A phenylalanine on a loop between helices is the landmark of this site, offering an aromatic ring beside a helical surface of mixed nonpolar and charged side chains. It belongs to the target, ATP synthase subunit delta from unclassified Elusimicrobiota, of which this sequence may be a single domain.

Target sequence: MKDIFTGRHYARSFFSVLDKQMDSTGEVFAGLSEIVNNSPEMNKFLAHPLFSREEKKAALFKSIKGKIPPEVAECVGILIEKRKTLLIPDILAELRRLVKEKQGVGQVFVESSYELSEKEKKQLEGKLSAFTGKKTEVVYSVKKELIGGLIIKIGGAIMDNSLKTKINNLKEQLS

Starting minibinder, 74 residues: NSDEKLAKENPKLFVALLGVAFEVISEFRKNGSKNGLSEEEAVRKALREELEALGVEDIEEAIEAVMSFLKKLQ

This is the structural model for those sequences.
């Protein structure tokens, strides 16, 4: 339990630095997590005093396939230096949660009884970006069975009451 | 003993071979046996293939050095 809280700290720090590379970061950490979970020998090797930080990185990256971005490699090097490589599965789990959280806030599904004009779409997207503080990915669909108005759904993420209220006000403004 | 010799005389090679071994161990434990090979047999096969690709002369000596080191880690 104590190690899972420490892993969240590393994951949040890494996420703040690597957010533009999260697909490749996730792939690297998934490979590393499999090794950490399935090779006690690697875990003992990473703690072994004979080998340098760079030698440990080289063995670890050789054991996974694919190209590793330099920024991701440096984050892994920090875990090696701090002797926190056993946290890698916990770090991956938290990174995946943070990605889903960001995607949920950044993804909005708009269902309407009629196709929105370009002006209406731009206005809606502008207000959603202001509410979230981020660029939003808005997916539009038309559902003829709606009797006027809009349904706005935020994908996947937990929404606080403040955001809920702003979304409801926006729905009323556009209906 | 042979593990210490290889690790000191050619650390780059030794570390690369450990990386290959760790990859195979992880895949074996996640996905199970391939072609009926044991975990040890799968590791030895992968080490031999890597050493052949690198053109190493004393392949069996290098394999035994890595396997001996892995046993010490267990």
């Amino acid at each position: 339990m104590k190690d899972i809280f420490t892993g969240r700290h590393y994951a949040r720090s890494f996420f703040s630095v690597l957010d533009k590379q999260m697909d490749s970061t996730g792939e690297v950490f998934a490979g590393l997590s499999e090794i950490v979970n399935n090779s006690p020998e690697m875990n003992k090797f990473l703690a072994h005093p004979l080998f340098s930080r760079e030698e440990k990185k080289a063995a670890l990256f050789k054991s996974i396939k694919g190209k590793i971005p330099p920024e991701v490699a440096e984050c892994v090097g920090i875990l090696i230096e701090k002797r926190k490589t056993l946290l890698i599965p916990d770090i991956l789990a938290e990174l995946r949660r943070l990605v889903k959280e960001k995607q949920g806030v950044g993804q909005v599904f708009v269902e309407s009884s009629y196709e929105l004009s370009e002006k209406e779409k731009k206005q809606l997207e502008g207000k959603l970006s202001a509410f979230t503080g981020k660029k939003t990915e808005v997916v539009y669909s038309v559902k003829k069975e709606l009797i006027g108005g809009l349904i706005i759904k935020i994908g996947g993420a937990i929404m606080d009451n403040s955001l809920k209220t702003k979304i409801n006000n926006l729905k009323e403004q556009l209906s | 003993n042979s593990d210490e010799k290889l690790a000191k005389e050619n650390p780059k090679l030794f570390v690369a071979l450990l990386g290959v071994a760790f990859e195979v161990i992880s895949e074996f434990r996640k996905n199970g046996s391939k072609n009926g090979l044991s975990e040890e047999e799968a590791v030895r096969k992968a080490l031999r293939e890597e050493l052949e690709a690198l053109g190493v002369e004393d392949i069996e000596e290098a394999i035994e050095a890595v396997m001996s080191f892995l046993k010490k880690l267990q």

All structures, and every judgment of whether a mutation helped or hurt binding, were computed rather than measured.

At the start, binder helix 2 ran across the site, from target F51 past F45 to E34 and N38. Helix 4 also met the target's phenylalanines, and helix 3 supplied a salt bridge to target K62. Each trial mutated the template, meaning the best binder so far.

## Trial 1

The binder received F14I, I25K and S26M. The predicted outcome for binding was a decline. In the template, F14 lay against target F51, I25 grazed target N38, S39 and E41, and S26 touched target I35 and hydrogen-bonded to the backbone of target E34. The variant could not be placed reliably, so the lost ring and hydroxyl are only possible explanations.

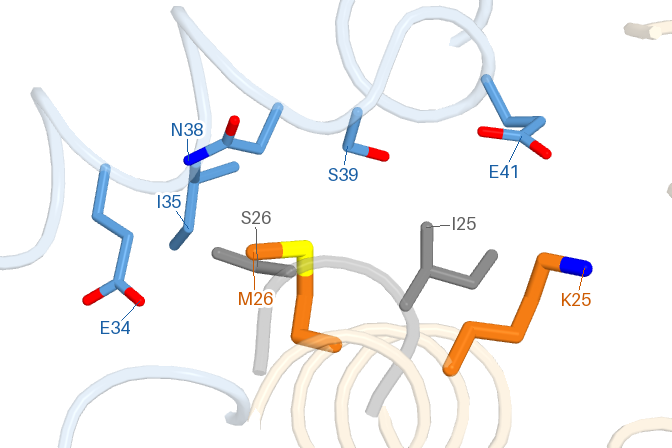
S26M and I25K near target E34, I35, N38 and E41, with old side chains gray, new ones orange and target residues blue. The close-ups each come from a single predicted structure, whose polar contacts are dashed; a bond that most other predictions lack is treated as absent in the text.

## Trial 2

With A16S, E23A and A65G, predicted binding went up. Binder A23 kept the contact with target S63 but gave up the glutamate's salt bridge to target K65. Position 16 still only brushed target K62, and binder position 65 stayed off the interface. Elsewhere, S26 gained a hydrogen bond to target N38, while V15 lost target A58 and A59. Exposed salt bridges often contribute little, but these contacts do not clearly explain the gain. All three mutations were carried forward.

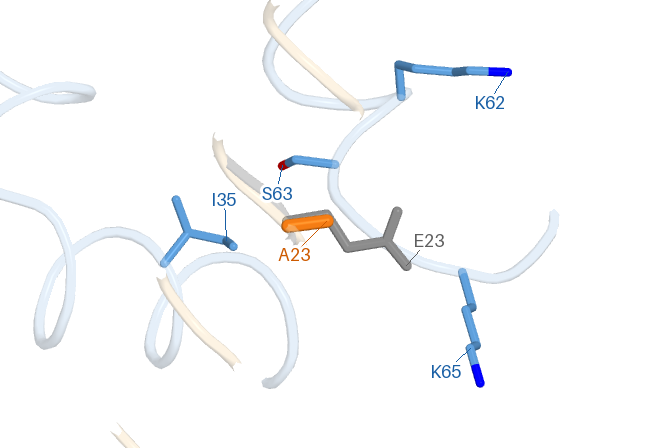
E23A beside target K62, S63 and K65.

## Trial 3

According to the prediction, G19K and L70F made the binder much worse at holding the target. G19 had sat just within reach of target A59, K62 and S63, and L70 had hardly met target E41. No dependable pose emerged. A long lysine in place of glycine may have crowded the facing helix, though L70F could share the blame.

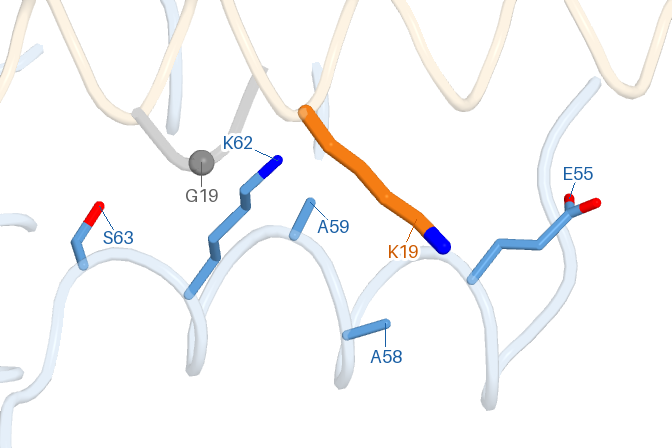
G19K facing target A59, K62 and S63.

## Trial 4

As a result of G19Q, R29S and L73M, modelled affinity decreased sharply. Binder R29 had formed a salt bridge with target E41 and a hydrogen bond to the backbone of target N38, while L73 had rested on target E41, K44 and F45. The new pose was uncertain. Serine lacks arginine's charge and reach, and glutamine again added bulk at position 19, so several causes were plausible.

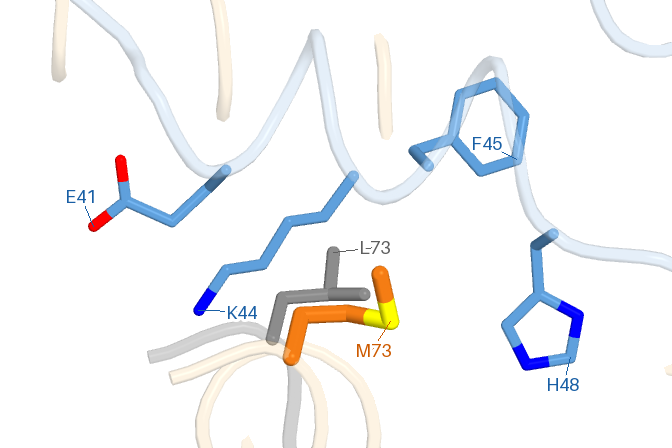
L73M laid onto the template's pose, near target E41, K44, F45 and H48.

## Trial 5

The mutations were A7E and I25M, and the computed outcome for binding was an improvement. E7 brought binder helix 1 against target F51, which alanine had not steadily reached. Flexible M25 settled against target E41, which isoleucine had only skimmed. V15 regained target A58 and A59, and binder E39 no longer sat near the like-charged target E41, although S26 lost its hold on target E34 and I35. Broader packing and less repulsion may both have helped. The pair entered the template.

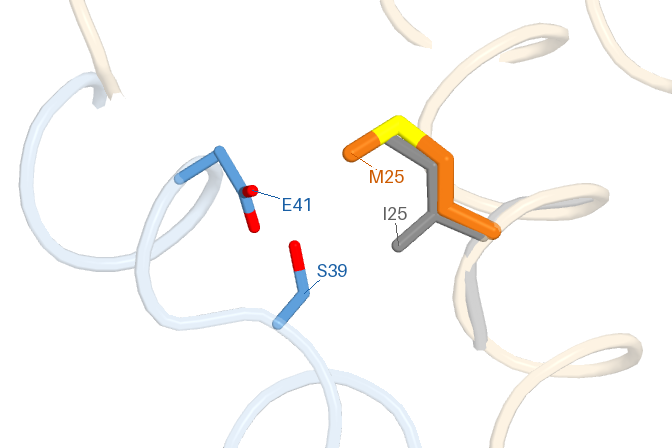
I25M beside target S39 and E41.

## Trial 6

After E7M and S26N, predicted binding rose. M7 kept the contact with target F51, now offering the ring a nonpolar side chain. Where serine had been only loosely engaged, the longer N26 packed against target I35 and hydrogen-bonded to target N38. Either match could account for the gain, and both mutations were kept.

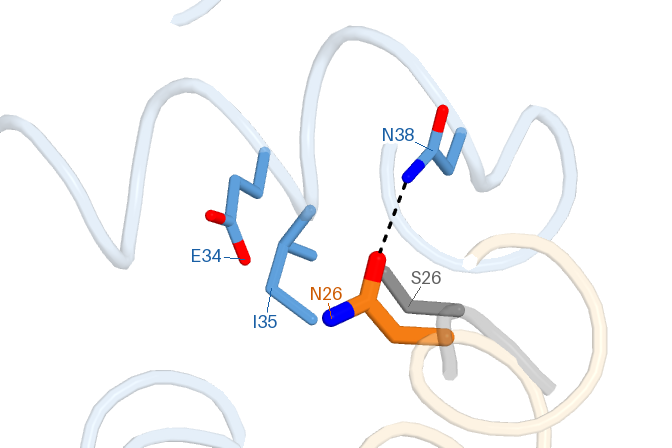
S26N among target E34, I35 and N38.

## Trial 7

The prediction was that A23E, N26K and L51A left the binder far less able to hold the target. K26 still touched target I35 but traded the hydrogen bond to target N38 for one to the backbone of target S63. E23 met target S63 without recovering its original salt bridge, and L73 lost target F45. Binder position 51 had no steady target contact in either form, so any harm there probably came through the binder's own packing.

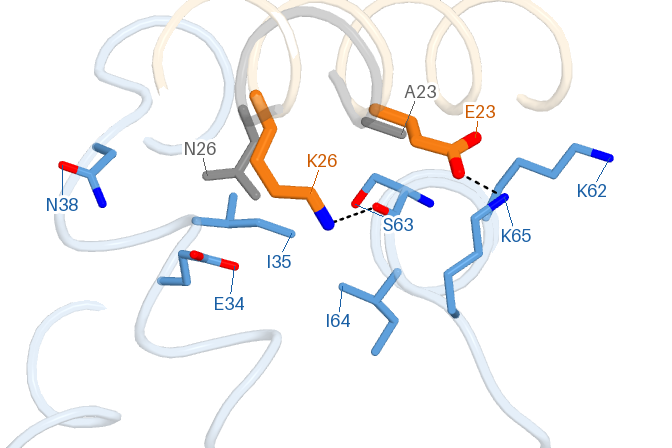
N26K and A23E near target I35, N38, S63 and K65.

## Trial 8

As a result of G19L and L73Y, expected affinity fell steeply. Leucine added bulk opposite target A59, K62 and S63, while tyrosine put a broad ring where L73 had fitted against target E41, K44 and F45. Crowding at either spot was possible, but there was no trustworthy pose to show it.

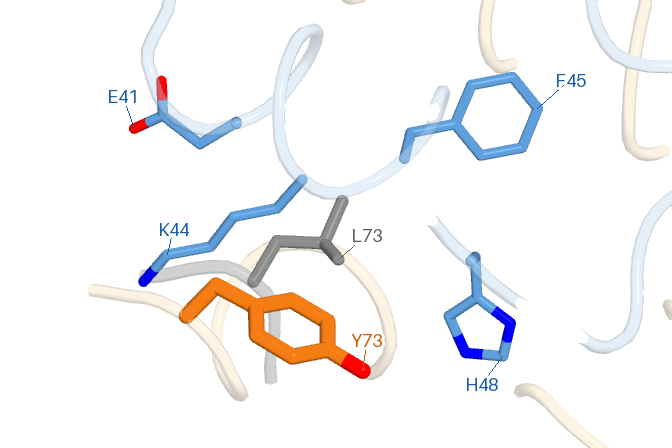
L73Y laid onto the template's pose, beside target E41, K44, F45 and H48.

## Trial 9

The binder was given F22M, A23L and K30T. The modelled outcome was a decline in binding. M22 retained target E41 and M42 but lost F45, the original ring's aromatic partner. T30 exchanged a salt bridge with target E34 for a hydrogen bond to target N38, and V15 lost target A58 and A59. L23 reached target K65, as did a new salt bridge from binder E27, but these gains apparently did not compensate.

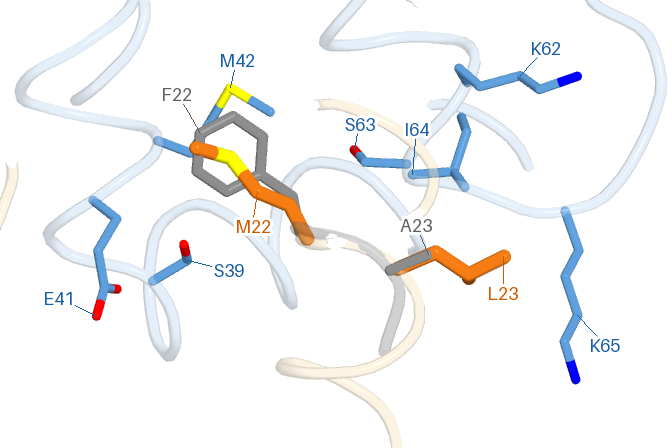
F22M and A23L near target E41, M42, S63 and K65.

## Trial 10

With F22N and F69Y, computed binding went down a long way. N22 hydrogen-bonded to target S39 and S63 but no longer packed against target E41 or F45. Y69 lost target H48, and L73 lost its packing with target K44 and F45. New polar bonds seemed a poor exchange for covering this aromatic patch, though neither mutation was tested alone.

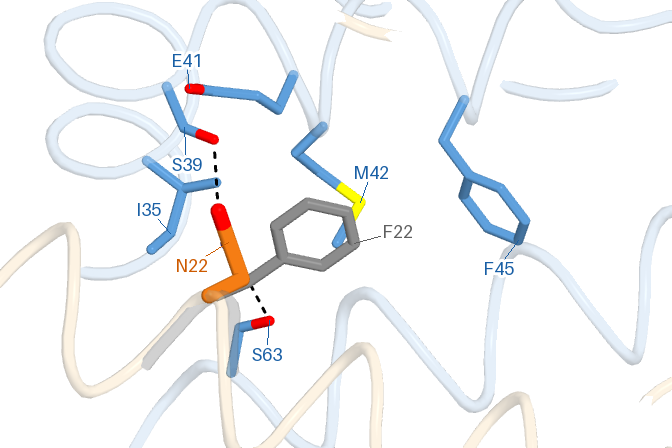
F22N among target S39, M42, F45 and S63.

## Trial 11

According to the prediction, R29H and E50L greatly weakened the binder's hold. H29 still hydrogen-bonded to target N38 but lacked the salt bridge to target E41, and L50 gave up the one to target K62. Removing both charge pairs probably mattered, and L73 also slipped off target F45.

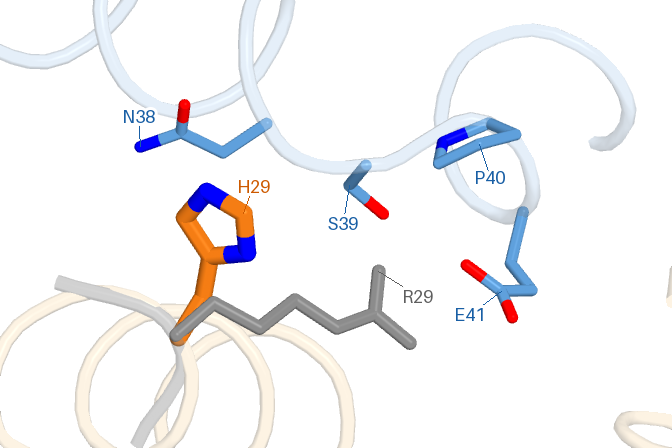
R29H beside target N38, S39, P40 and E41.

## Trial 12

Following S16A, A23P and L73M, predicted affinity decreased markedly. A16, like serine, only grazed target K62. P23 touched target K62 and S63, but binder V20 and N26 lost their packing against target K62 and I35, respectively. Proline lacks the backbone hydrogen that a helix needs and may have distorted helix 2. M73, meanwhile, reached target H48 instead of F45.

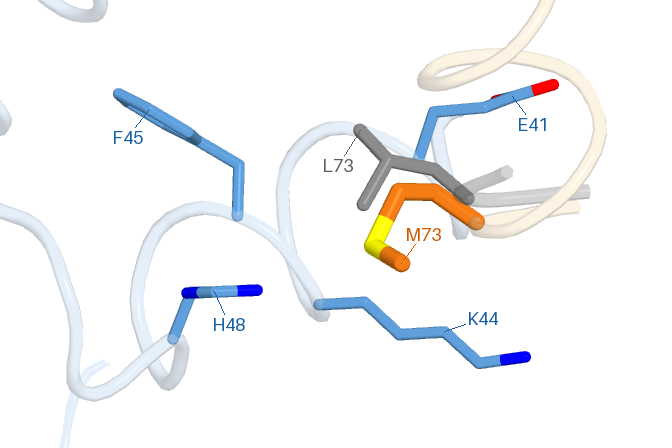
L73M near target E41, K44, F45 and H48.

## Trial 13

G19L and A23H were introduced, and the computed outcome for binding was a large decline. L19 pressed against target A58, A59 and K62, while H23 touched target K62 and hydrogen-bonded to target S63. However, V15 lost target A58 and A59, and M7 left target F51. The leucine may have acted as a wedge, making its own contacts while displacing others.

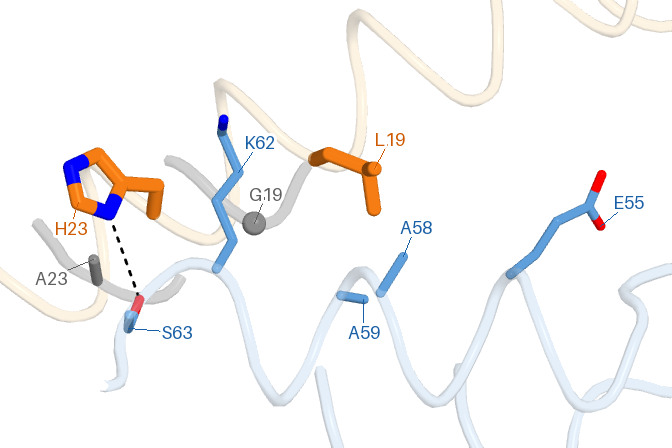
G19L and A23H facing target A58, A59, K62 and S63.

## Trial 14

With G19Y and Q74Y, modelled binding dropped sharply. Y19 lay on target A58, A59 and K62 and hydrogen-bonded to the backbone of target E55. Binder M7 and V15 suffered the same losses as with leucine, supporting the idea of a wedge. At the binder's end, Y74 still touched target E41 but lost glutamine's hydrogen bond to it.

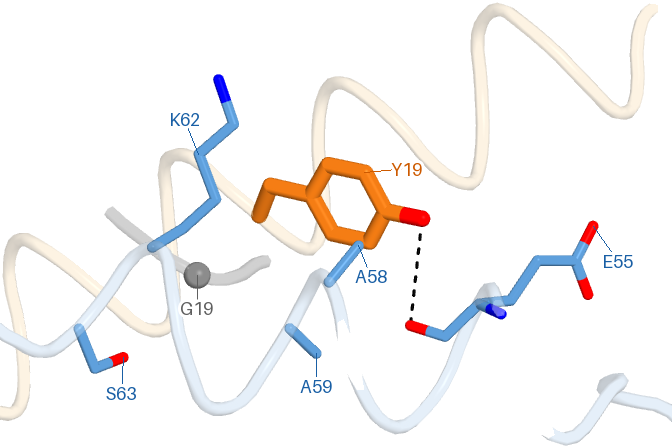
G19Y facing target E55, A58, A59 and K62.

## Trial 15

F14M and R29G were predicted to make the binder worse at holding the target. M14 did not maintain the ring's contact with target F51, and G29 retained neither of arginine's links to target N38 and E41. Either loss could explain the result, and glycine may also have loosened the helix.

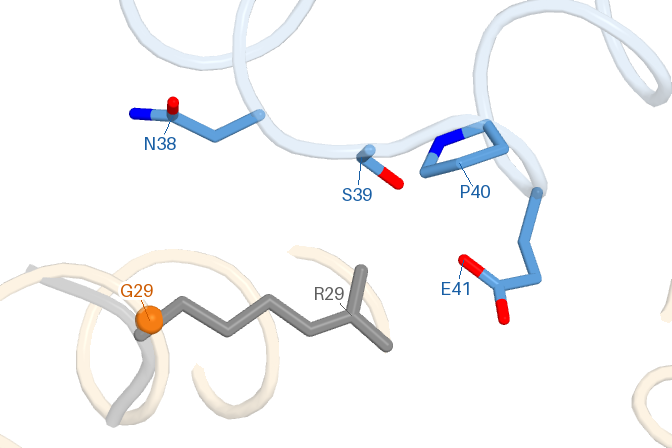
R29G beside target N38 and E41.

## Trial 16

As a result of R29K and K30R, computed affinity decreased. R30 preserved the salt bridge to target E34. K29 kept the hydrogen bond to the backbone of target N38 but lost the salt bridge to target E41. Because the overall charge was unchanged, this suggests that arginine's reach and forked tip mattered at position 29.

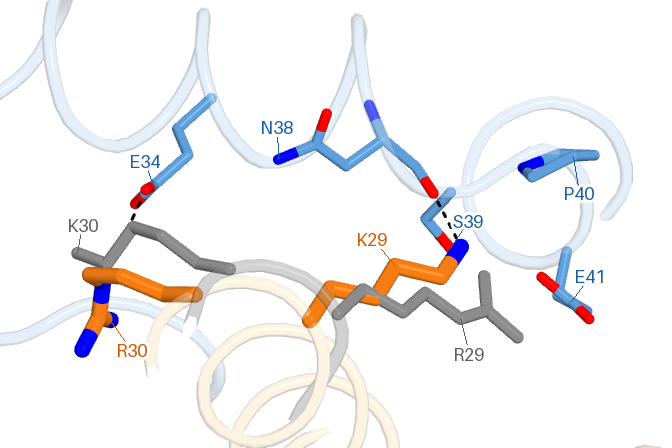
R29K and K30R near target E34, N38 and E41.

## Trial 17

The binder received G19T, R29K and L73W. The predicted outcome for binding was a large decline. Without a reliable pose, the cause remained open. Threonine may have crowded target A59, K62 and S63, lysine may again have missed target E41, and tryptophan may have been too large for leucine's place against target K44 and F45.

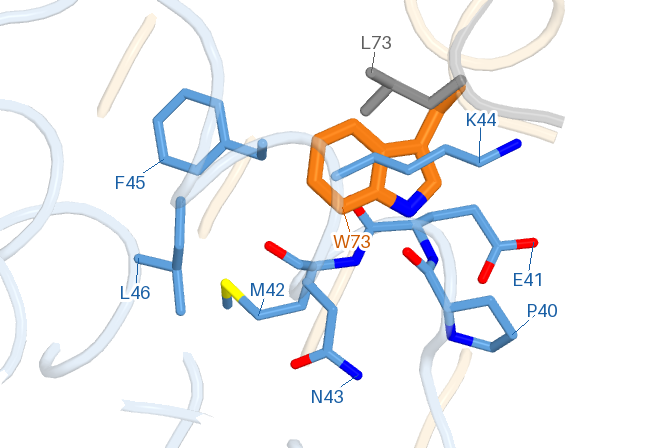
L73W laid onto the template's pose, near target E41, K44 and F45.

## What the predictions favor

The best design was the template from trial 6, carrying A7M, A16S, E23A, I25M, S26N and A65G. It was predicted to bind far better than the start, with a confidently modelled interface.

Final sequence: NSDEKLMKENPKLFVSLLGVAFAVMNEFRKNGSKNGLSEEEAVRKALREELEALGVEDIEEAIEGVMSFLKKLQ

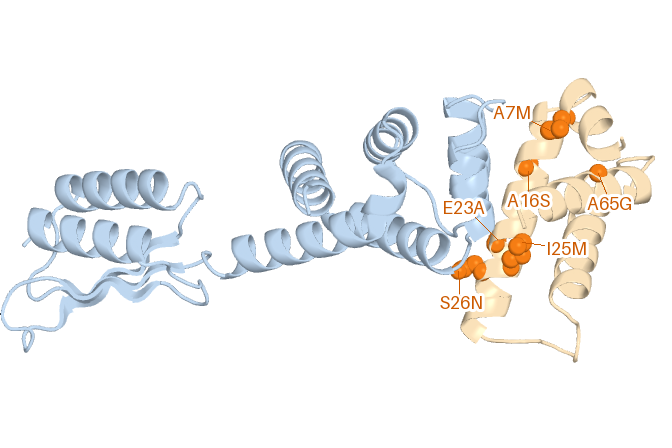
The final complex, with the target pale blue, the binder pale orange and side chains that differ from the start as orange spheres.

Since mutations always came in groups, preferences at single positions are inferences. The predictions favor nonpolar cover for the target's aromatic rings: binder M7, F14, V15 and F69 around target F51, and binder L18, F22, F69 and L73 around target F45. Along helix 2, they favor glycine at 19 and alanine at 23 opposite target S63, methionine at 25 against target E41, and asparagine at 26 to hydrogen-bond with target N38. They also favor keeping the salt bridges from binder R29, K30 and E50 to target E41, E34 and K62, respectively.

The clearest thing to avoid is added bulk at binder position 19, since every variant carrying it was predicted to bind far worse, even when it made new contacts. The predictions also argue against replacing binder F14, F22, R29 or L73, even with similar residues, and against putting proline in the middle of helix 2.